Designing a minibinder for a DinB-like protein

The target is a DinB-like domain-containing protein from Pseudofrankia.

Target sequence: MFPDQAAQPTPSGETQARLMAELNSVRADFHELVATIREKDWERRPPGSEWTVRQIMYHLAMGQELFASGLGGARRSLSFTPPVTVGNRINNVMTVWGARRADGASIRRKFDRGHHRLASILSTVQAEEWGNRGVQNFRGRETVESTYGVVRAHFEEHAADVRVVLAEH

Starting binder: DDEEVIRLLRAFARIAKRMVDRVRADGKIEDPSPEDVFAYFAENYPGFDGKDPPYYFIFSYGLDDLFAFLE

The two are predicted to dock like this:
């Protein structure tokens, strides 16, 4: 009884390690993408996008912090579910306003700030917290656990637009 | 309209700044995170409810995103 409980991590231990590896991989891919953006590309707009490359990259960095903040609330059983239309308009204003003075270096720092918060939460999340709800993302409300599963998808959705611009050169 | 949203975000930013300044002064944390600010107010203000509209919105975004509206 004692040895089994004391020695055995929760069933989520391998899940935590897998999600941490994925989180680190997304960070690496983000930094690689930033490194490939040339000065002439920052103000270009991918086909079908309302945002420039600069705004998209700022939005990706903002998204990491938004995910981290939402997880902080969910761990405290605070739900945050704004009307979709209001949330989208606010996110757009935040993106456009925040990107005005952003450059590659500041965007990297912002992304890493959100990344470190996400990693810290993941490393300290308790078994009973995994199912807490209230994190808003592009698929609606997510649990603490499922939010880490969508970080890659959020990156890939927007990175694809940026890569179209980069491929033209 | 975007102008109305910007005015709202500036109002939230001013509230957030006052909260951060209070944490610095009383909580002795020089560069508080959103989590630090939330914890300080939840602990020290019995009537504080993090679900009230300005607070749940303020704590959903990074503080630097809000402070960009203070010019």
């Amino acid at each position: 009884m004692f040895p089994d409980q004391a020695a055995q991590p929760t069933p989520s231990g391998e899940t935590q390690a897998r999600l941490m590896a994925e989180l680190n991989s997304v960070r690496a891919d983000f930094h690689e993408l930033v490194a490939t953006i040339r000065e002439k590309d920052w103000e270009r707009r991918p086909p079908g996008s309302e945002w420039t490359v600069r705004q998209i990259m700022y939005h990706l960095a903002m998204g990491q912090e938004l995910f981290a903040s939402g997880l902080g609330g969910a761990r405290r059983s605070l739900s945050f579910t704004p009307p979709v239309t209001v949330g989208n308009r606010i996110n757009n204003v935040m993106t456009v306003w925040g990107a005005r003075r952003a450059d590659g270096a500041s965007i990297r720092r912002k992304f890493d700030r959100g990344h470190h918060r996400l990693a810290s939460i993941l490393s300290t999340v308790q078994a009973e917290e995994w199912g807490n709800r209230g994190v808003q993302n592009f698929r609606g409300r997510e649990t603490v656990e499922s939010t880490y599963g969508v970080v890659r998808a959020h990156f890939e959705e927007h990175a694809a637009d940026v890569r179209v611009v980069l491929a033209e050169h | 309209d975007d102008e109305e949203v910007i005015r709202l975000l500036r109002a939230f930013a001013r509230i957030a700044k006052r909260m951060v300044d209070r944490v610095r002064a009383d909580g002795k944390i020089e560069d508080p995170s959103p989590e630090d600010v939330f914890a300080y107010f939840a602990e020290n203000y019995p009537g504080f409810d993090g679900k009230d509209p300005p607070y749940y919105f303020i704590f959903s975004y990074g503080l630097d995103d809000l402070f960009a509206f203070l010019e």

Every structure and binding effect here is predicted by computation, not measured.

Round 1. Q: Binder Tyr61 packs against the target's Leu66, Ile90 and Met94 and hydrogen-bonds to its Asn91. Is Tyr61 to Leu a predicted downgrade from the starting design, our first incumbent? A: No, essentially a lateral move, so the incumbent stays. Leucine keeps only the Met94 contact, suggesting that the ring and its hydrogen bond are dispensable.

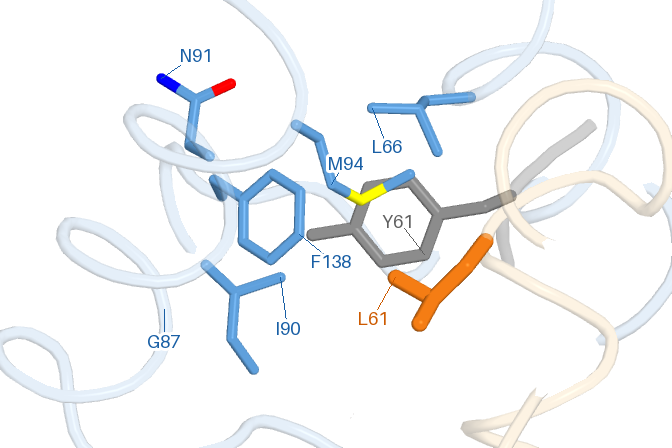
Tyr61 to Leu, with the old side chain gray, the new one orange and target residues, including Leu66, Ile90, Asn91 and Met94, blue. Only one of the repeated predictions is pictured each time, with dashes for its possible hydrogen bonds; the discussion ignores those that don't recur across predictions.

Round 2. Q: In binder helix 4, Asp64 forms salt bridges with the target's Lys110 and Arg113, while Phe69 rests on its Val93, Met94 and Trp97. Is Asp64 to Leu with Phe69 to Asn a predicted upgrade? A: No, a large downgrade, with no reliable placement of the binder. Losing the charge, putting an amide against a hydrophobic patch, or both could be responsible.

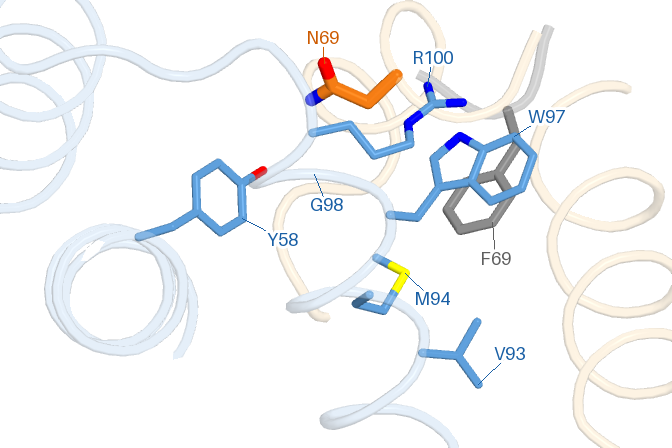
Phe69 to Asn, overlaid on the incumbent's pose, near target Val93, Met94 and Trp97.

Round 3. Q: Binder Phe59 makes a backbone hydrogen bond to target Ser69, and the binder's terminal Glu71 pairs with target Arg100. True or false: Phe59 to Ala with Glu71 to Val weakens predicted binding. A: True, and the binding arrangement becomes uncertain. The missing ring or the missing charge may matter, but we cannot separate them.

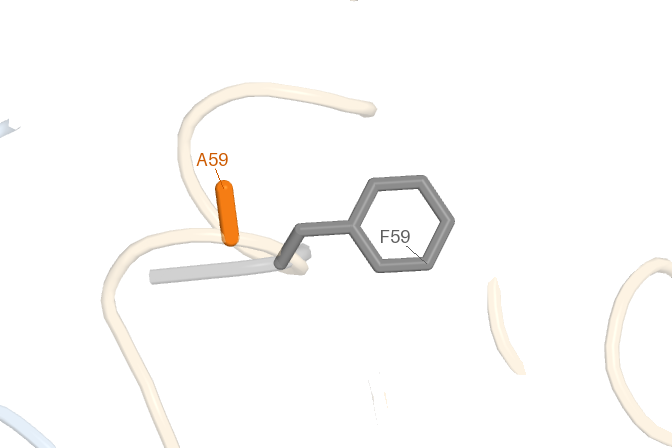
Phe59 to Ala, with no target residue near enough to draw.

Round 4. Q: Tyr56, in binder helix 3, leans on target Phe80. Should we expect Tyr56 to Val to be a downgrade? A: No, it comes out about level, and the incumbent stays. Valine still reaches Phe80, so a small hydrophobic group apparently suffices.

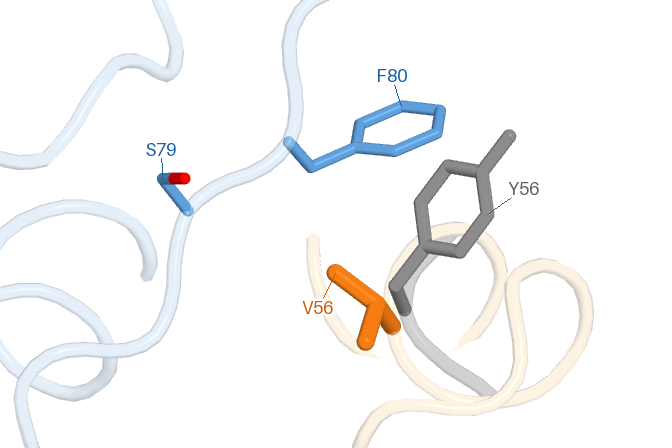
Tyr56 to Val beside target Ser79 and Phe80.

Round 5. Q: Binder Asp64 pairs with the target's Lys110 and Arg113 but also lies near its like-charged Glu65. Is Asp64 to Gly a predicted upgrade? A: No, a downgrade. Glycine makes no lasting contact. The salt bridges probably outweigh the repulsion, and glycine may also loosen the helix.

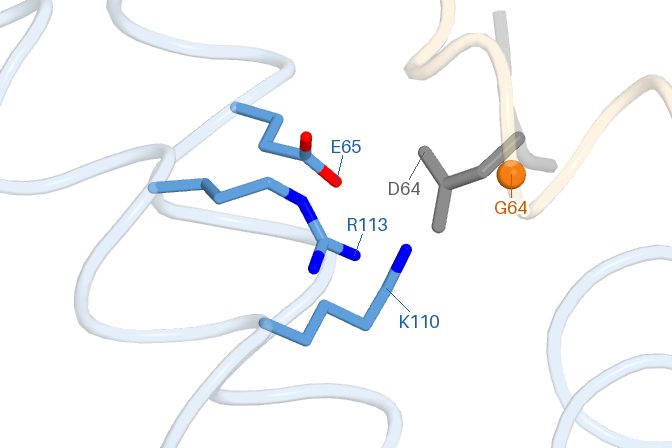
Asp64 to Gly near target Glu65, Lys110 and Arg113.

Round 6. Q: Binder Asp65 hydrogen-bonds to the target's Tyr58, touches its Met62 and Met94, and pairs with its Lys110 close to its acidic Glu65. Binder Phe59 bonds through its backbone to target Ser69. True or false: Phe59 to Leu with Asp65 to Asn weakens predicted binding. A: False; it binds more tightly in the model and becomes the incumbent. Leu59 only grazes the target. Asn65 hydrogen-bonds to the target's Lys110 and Met62 backbone and packs against its Glu65. Relief of repulsion is plausible, though neither replacement is tested alone.

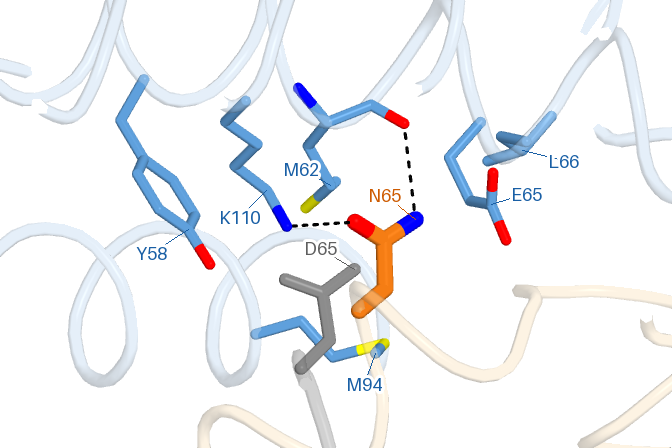
Asp65 to Asn among target Tyr58, Met62, Glu65 and Lys110.

Round 7. Q: Binder Leu59 brushes the target's Ser69, Gly70 and Leu78. Is Leu59 to Tyr a predicted downgrade? A: No, roughly a tie, and leucine stays. Tyrosine packs against target Gly73 and Leu78, but binder Phe38 and Phe69 lose touch with target Arg76 and Val93, respectively, perhaps cancelling the gain.

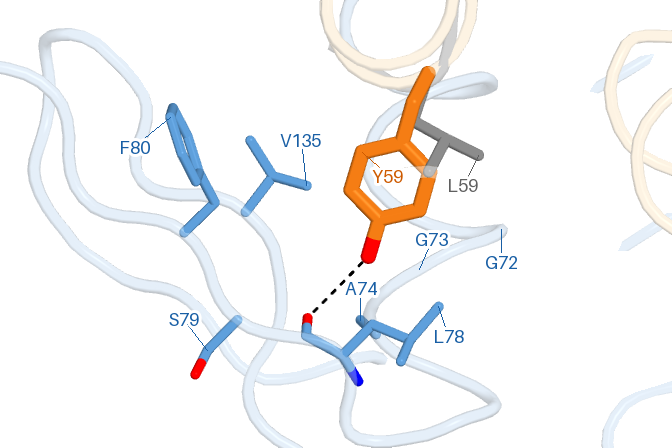
Leu59 to Tyr near target Gly73, Leu78 and Phe80.

Round 8. Q: Binder Leu66 scarcely reaches target Met94, and binder Glu71 pairs with target Arg100. Is Leu66 to Met with Glu71 to Ile a predicted upgrade? A: No, a large downgrade. The binder shifts, and neither new residue holds a contact. As in round 3, the lost Glu71 salt bridge is a suspect, but the accompanying replacement could also be responsible.

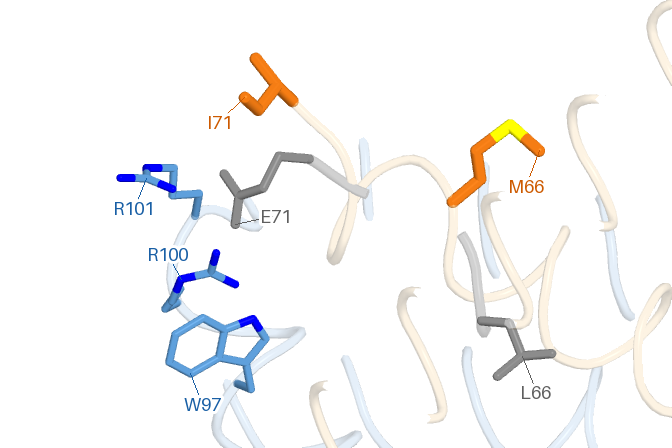
Glu71 to Ile and Leu66 to Met, with target Trp97, Arg100 and Arg101.

Round 9. Q: Phe38, in binder helix 2, lies against the target's Arg76 and Leu78, and binder Tyr61 against its Leu66, Ile90 and Met94. True or false: Phe38 to His with Tyr61 to Leu weakens predicted binding. A: False; predicted binding tightens, and both carry forward. His38 keeps the Leu78 contact and hydrogen-bonds to Arg76, while Leu61 touches Met94. A polar ring may suit the arginine better. Leu61 alone was neutral, which points toward histidine, but that test used an earlier incumbent.

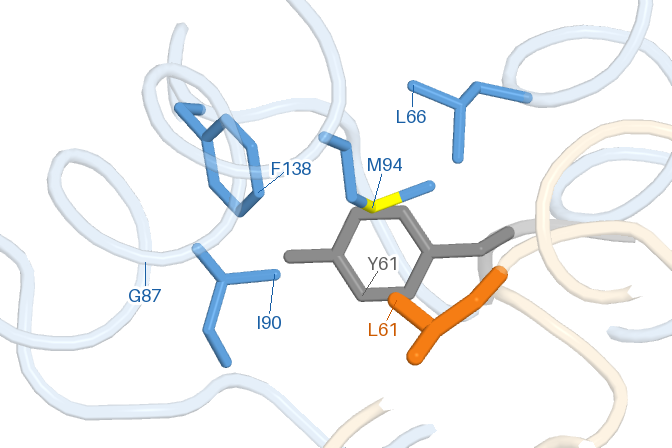
Tyr61 to Leu near target Leu66, Ile90 and Met94.

Round 10. Q: Leu9, in binder helix 1, sits against target Val93 and Met94. Should we expect Leu9 to Ala to be a downgrade? A: Yes, a large one. Alanine makes no steady contact, and binder Asp2 also loses target Val93. Leucine's bulk probably fills this hydrophobic junction and may brace the helix.

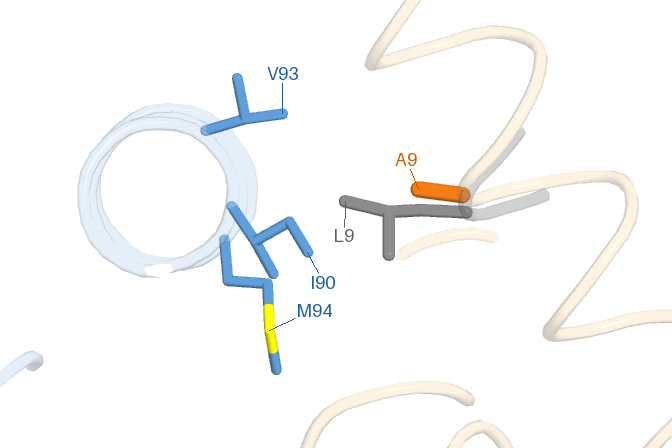
Leu9 to Ala facing target Ile90, Val93 and Met94.

Round 11. Q: Binder Phe57 packs against the target's Phe80, Pro82 and Ile90, while binder Ser60 skims its Leu66 and Ser69. Is Phe57 to Tyr with Ser60 to Ala a predicted upgrade? A: No, more of a sidegrade, and neither is kept. Tyr57 retains only Phe80, and Ala60 remains marginal. Contacts elsewhere come and go, perhaps balancing out.

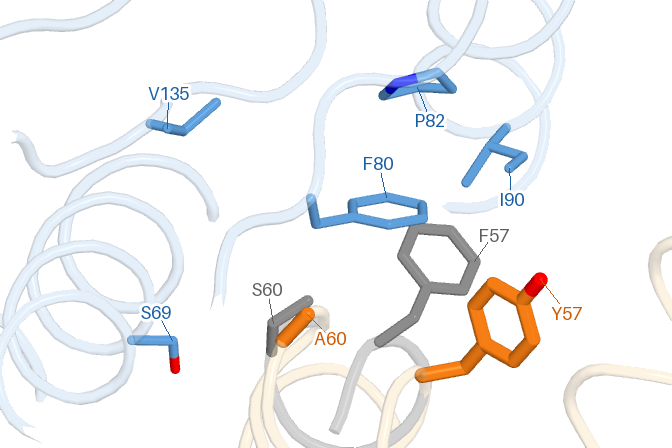
Phe57 to Tyr and Ser60 to Ala near target Ser69, Phe80, Pro82 and Ile90.

Round 12. Q: Binder Phe57 still covers target Phe80, Pro82 and Ile90. True or false: Phe57 to Gln weakens predicted binding. A: False; the model has it binding more tightly, making it the incumbent. Glutamine touches only Phe80. Elsewhere, binder Arg10 meets target Trp97 and the binder's Leu59 backbone bonds to target Ser69, but other packing disappears. The contacts do not clearly explain the gain.

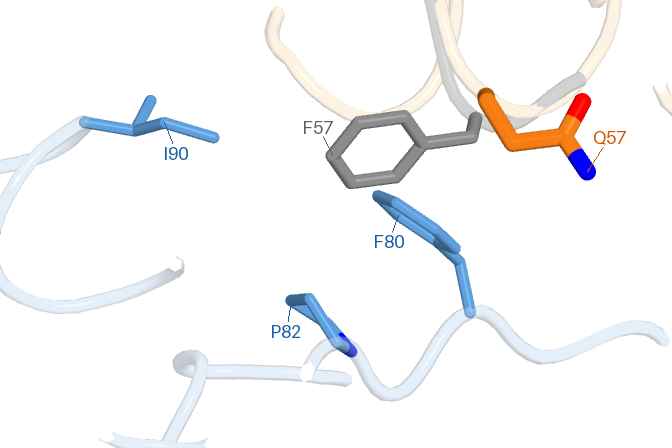
Phe57 to Gln beside target Phe80, Pro82 and Ile90.

Round 13. Q: Binder His38 now rests on the target's Arg76, and binder Phe69 on its Val93, Met94 and Trp97. Is His38 to Tyr with Phe69 to Leu a predicted downgrade? A: Yes. Tyr38 trades Arg76 for target Leu78, and Leu69 no longer reaches Val93. Either the changed ring at 38 or thinner hydrophobic coverage at 69 could explain the decline.

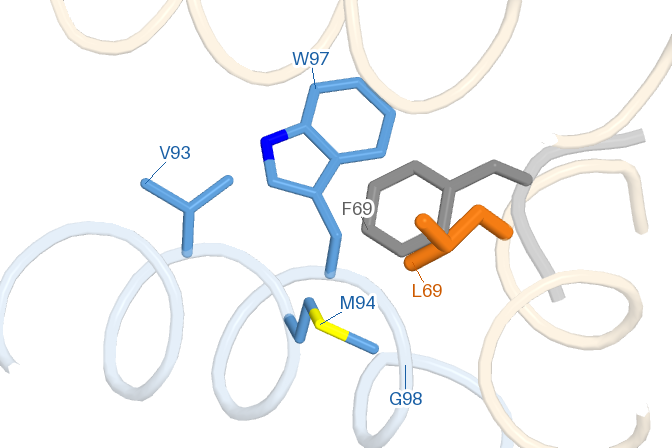
Phe69 to Leu against target Val93, Met94 and Trp97.

Round 14. Q: The binder's first residue, Asp1, hardly touches target Arg89. Is Asp1 to Ser a predicted upgrade? A: No, a downgrade. Serine makes similarly faint contact, and binder Tyr56 loses target Phe80. Attraction between aspartate and arginine may help at a distance, but the contacts offer little explanation.

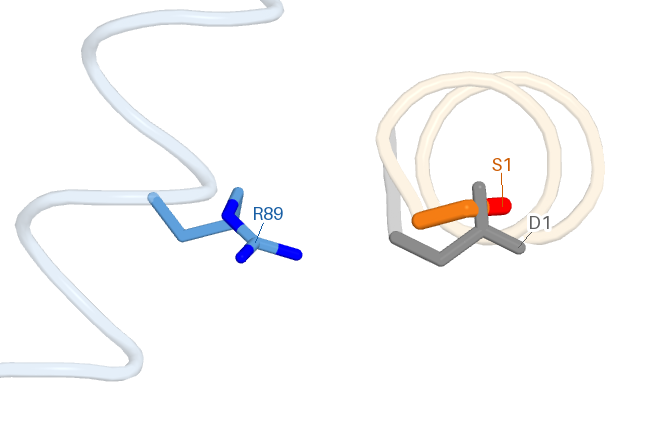
Asp1 to Ser near target Arg89.

Round 15. Q: Binder Glu35 forms a salt bridge with target Arg117, and the binder's loop residue Phe48 touches target Leu78. True or false: Glu35 to Asn with Phe48 to Tyr weakens predicted binding. A: True. Asn35 settles against target Gly72, and Tyr48 holds no contact. Binder Asp31 takes over the Arg117 pairing, apparently without making up for the combined changes.

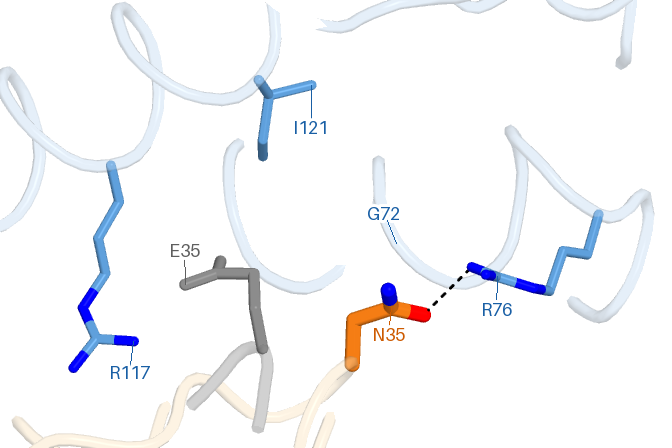
Glu35 to Asn near target Gly72, Arg76 and Arg117.

Round 16. Q: Val20, in binder helix 1, has no regular target contact, and binder Leu59 bonds through its backbone to target Ser69. Should we expect Val20 to Ile with Leu59 to Tyr to be a downgrade? A: Yes. Tyr59 keeps that bond, and Ile20 stays off the interface. Tyr59 was neutral in an earlier incumbent, so isoleucine may disturb the binder's own packing, but the contacts do not settle this.

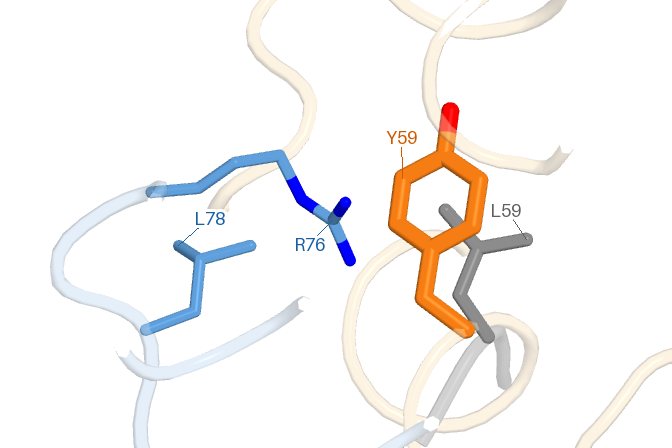
Leu59 to Tyr near target Arg76 and Leu78.

The best design is the incumbent from round 12, carrying Phe38 to His, Phe57 to Gln, Phe59 to Leu, Tyr61 to Leu and Asp65 to Asn. Its predicted binding is far better than the starting design's, and its interface is confidently modelled.

Final binder: DDEEVIRLLRAFARIAKRMVDRVRADGKIEDPSPEDVHAYFAENYPGFDGKDPPYYQILSLGLDNLFAFLE

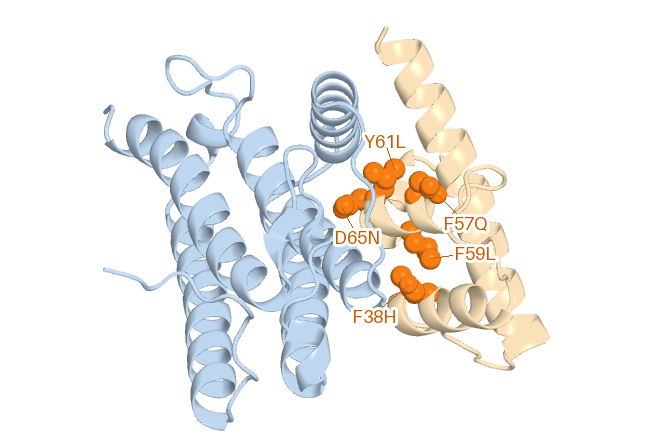
The final complex, with the target pale blue, the binder pale orange and side chains that differ from the start as orange spheres.

What does this target want? The predictions favor hydrophobic coverage of its Ile90, Val93, Met94 and Trp97, supplied by binder Val5, Ile6, Leu61 and Phe69. Binder position 9 also needs bulk, although Leu9 has no steady target contact in the final model.

They favor an acid at binder position 64, facing target Lys110 and Arg113. Next door at 65, the best design places a neutral hydrogen-bonding amide against target Glu65. Binder Glu35 pairs with target Arg117 and binder His38 meets target Arg76, though these choices, like Asn65, were tested only alongside other replacements.

Large aromatic rings appear optional at binder positions 56, 59 and 61, and glutamine is favored over phenylalanine at 57, beside target Phe80. The predictions argue against shrinking binder Leu9 or stripping the charge from Asp64 or Asp1. Less conclusively, they discourage replacing Phe69 or Glu71, since every paired change involving either fared worse.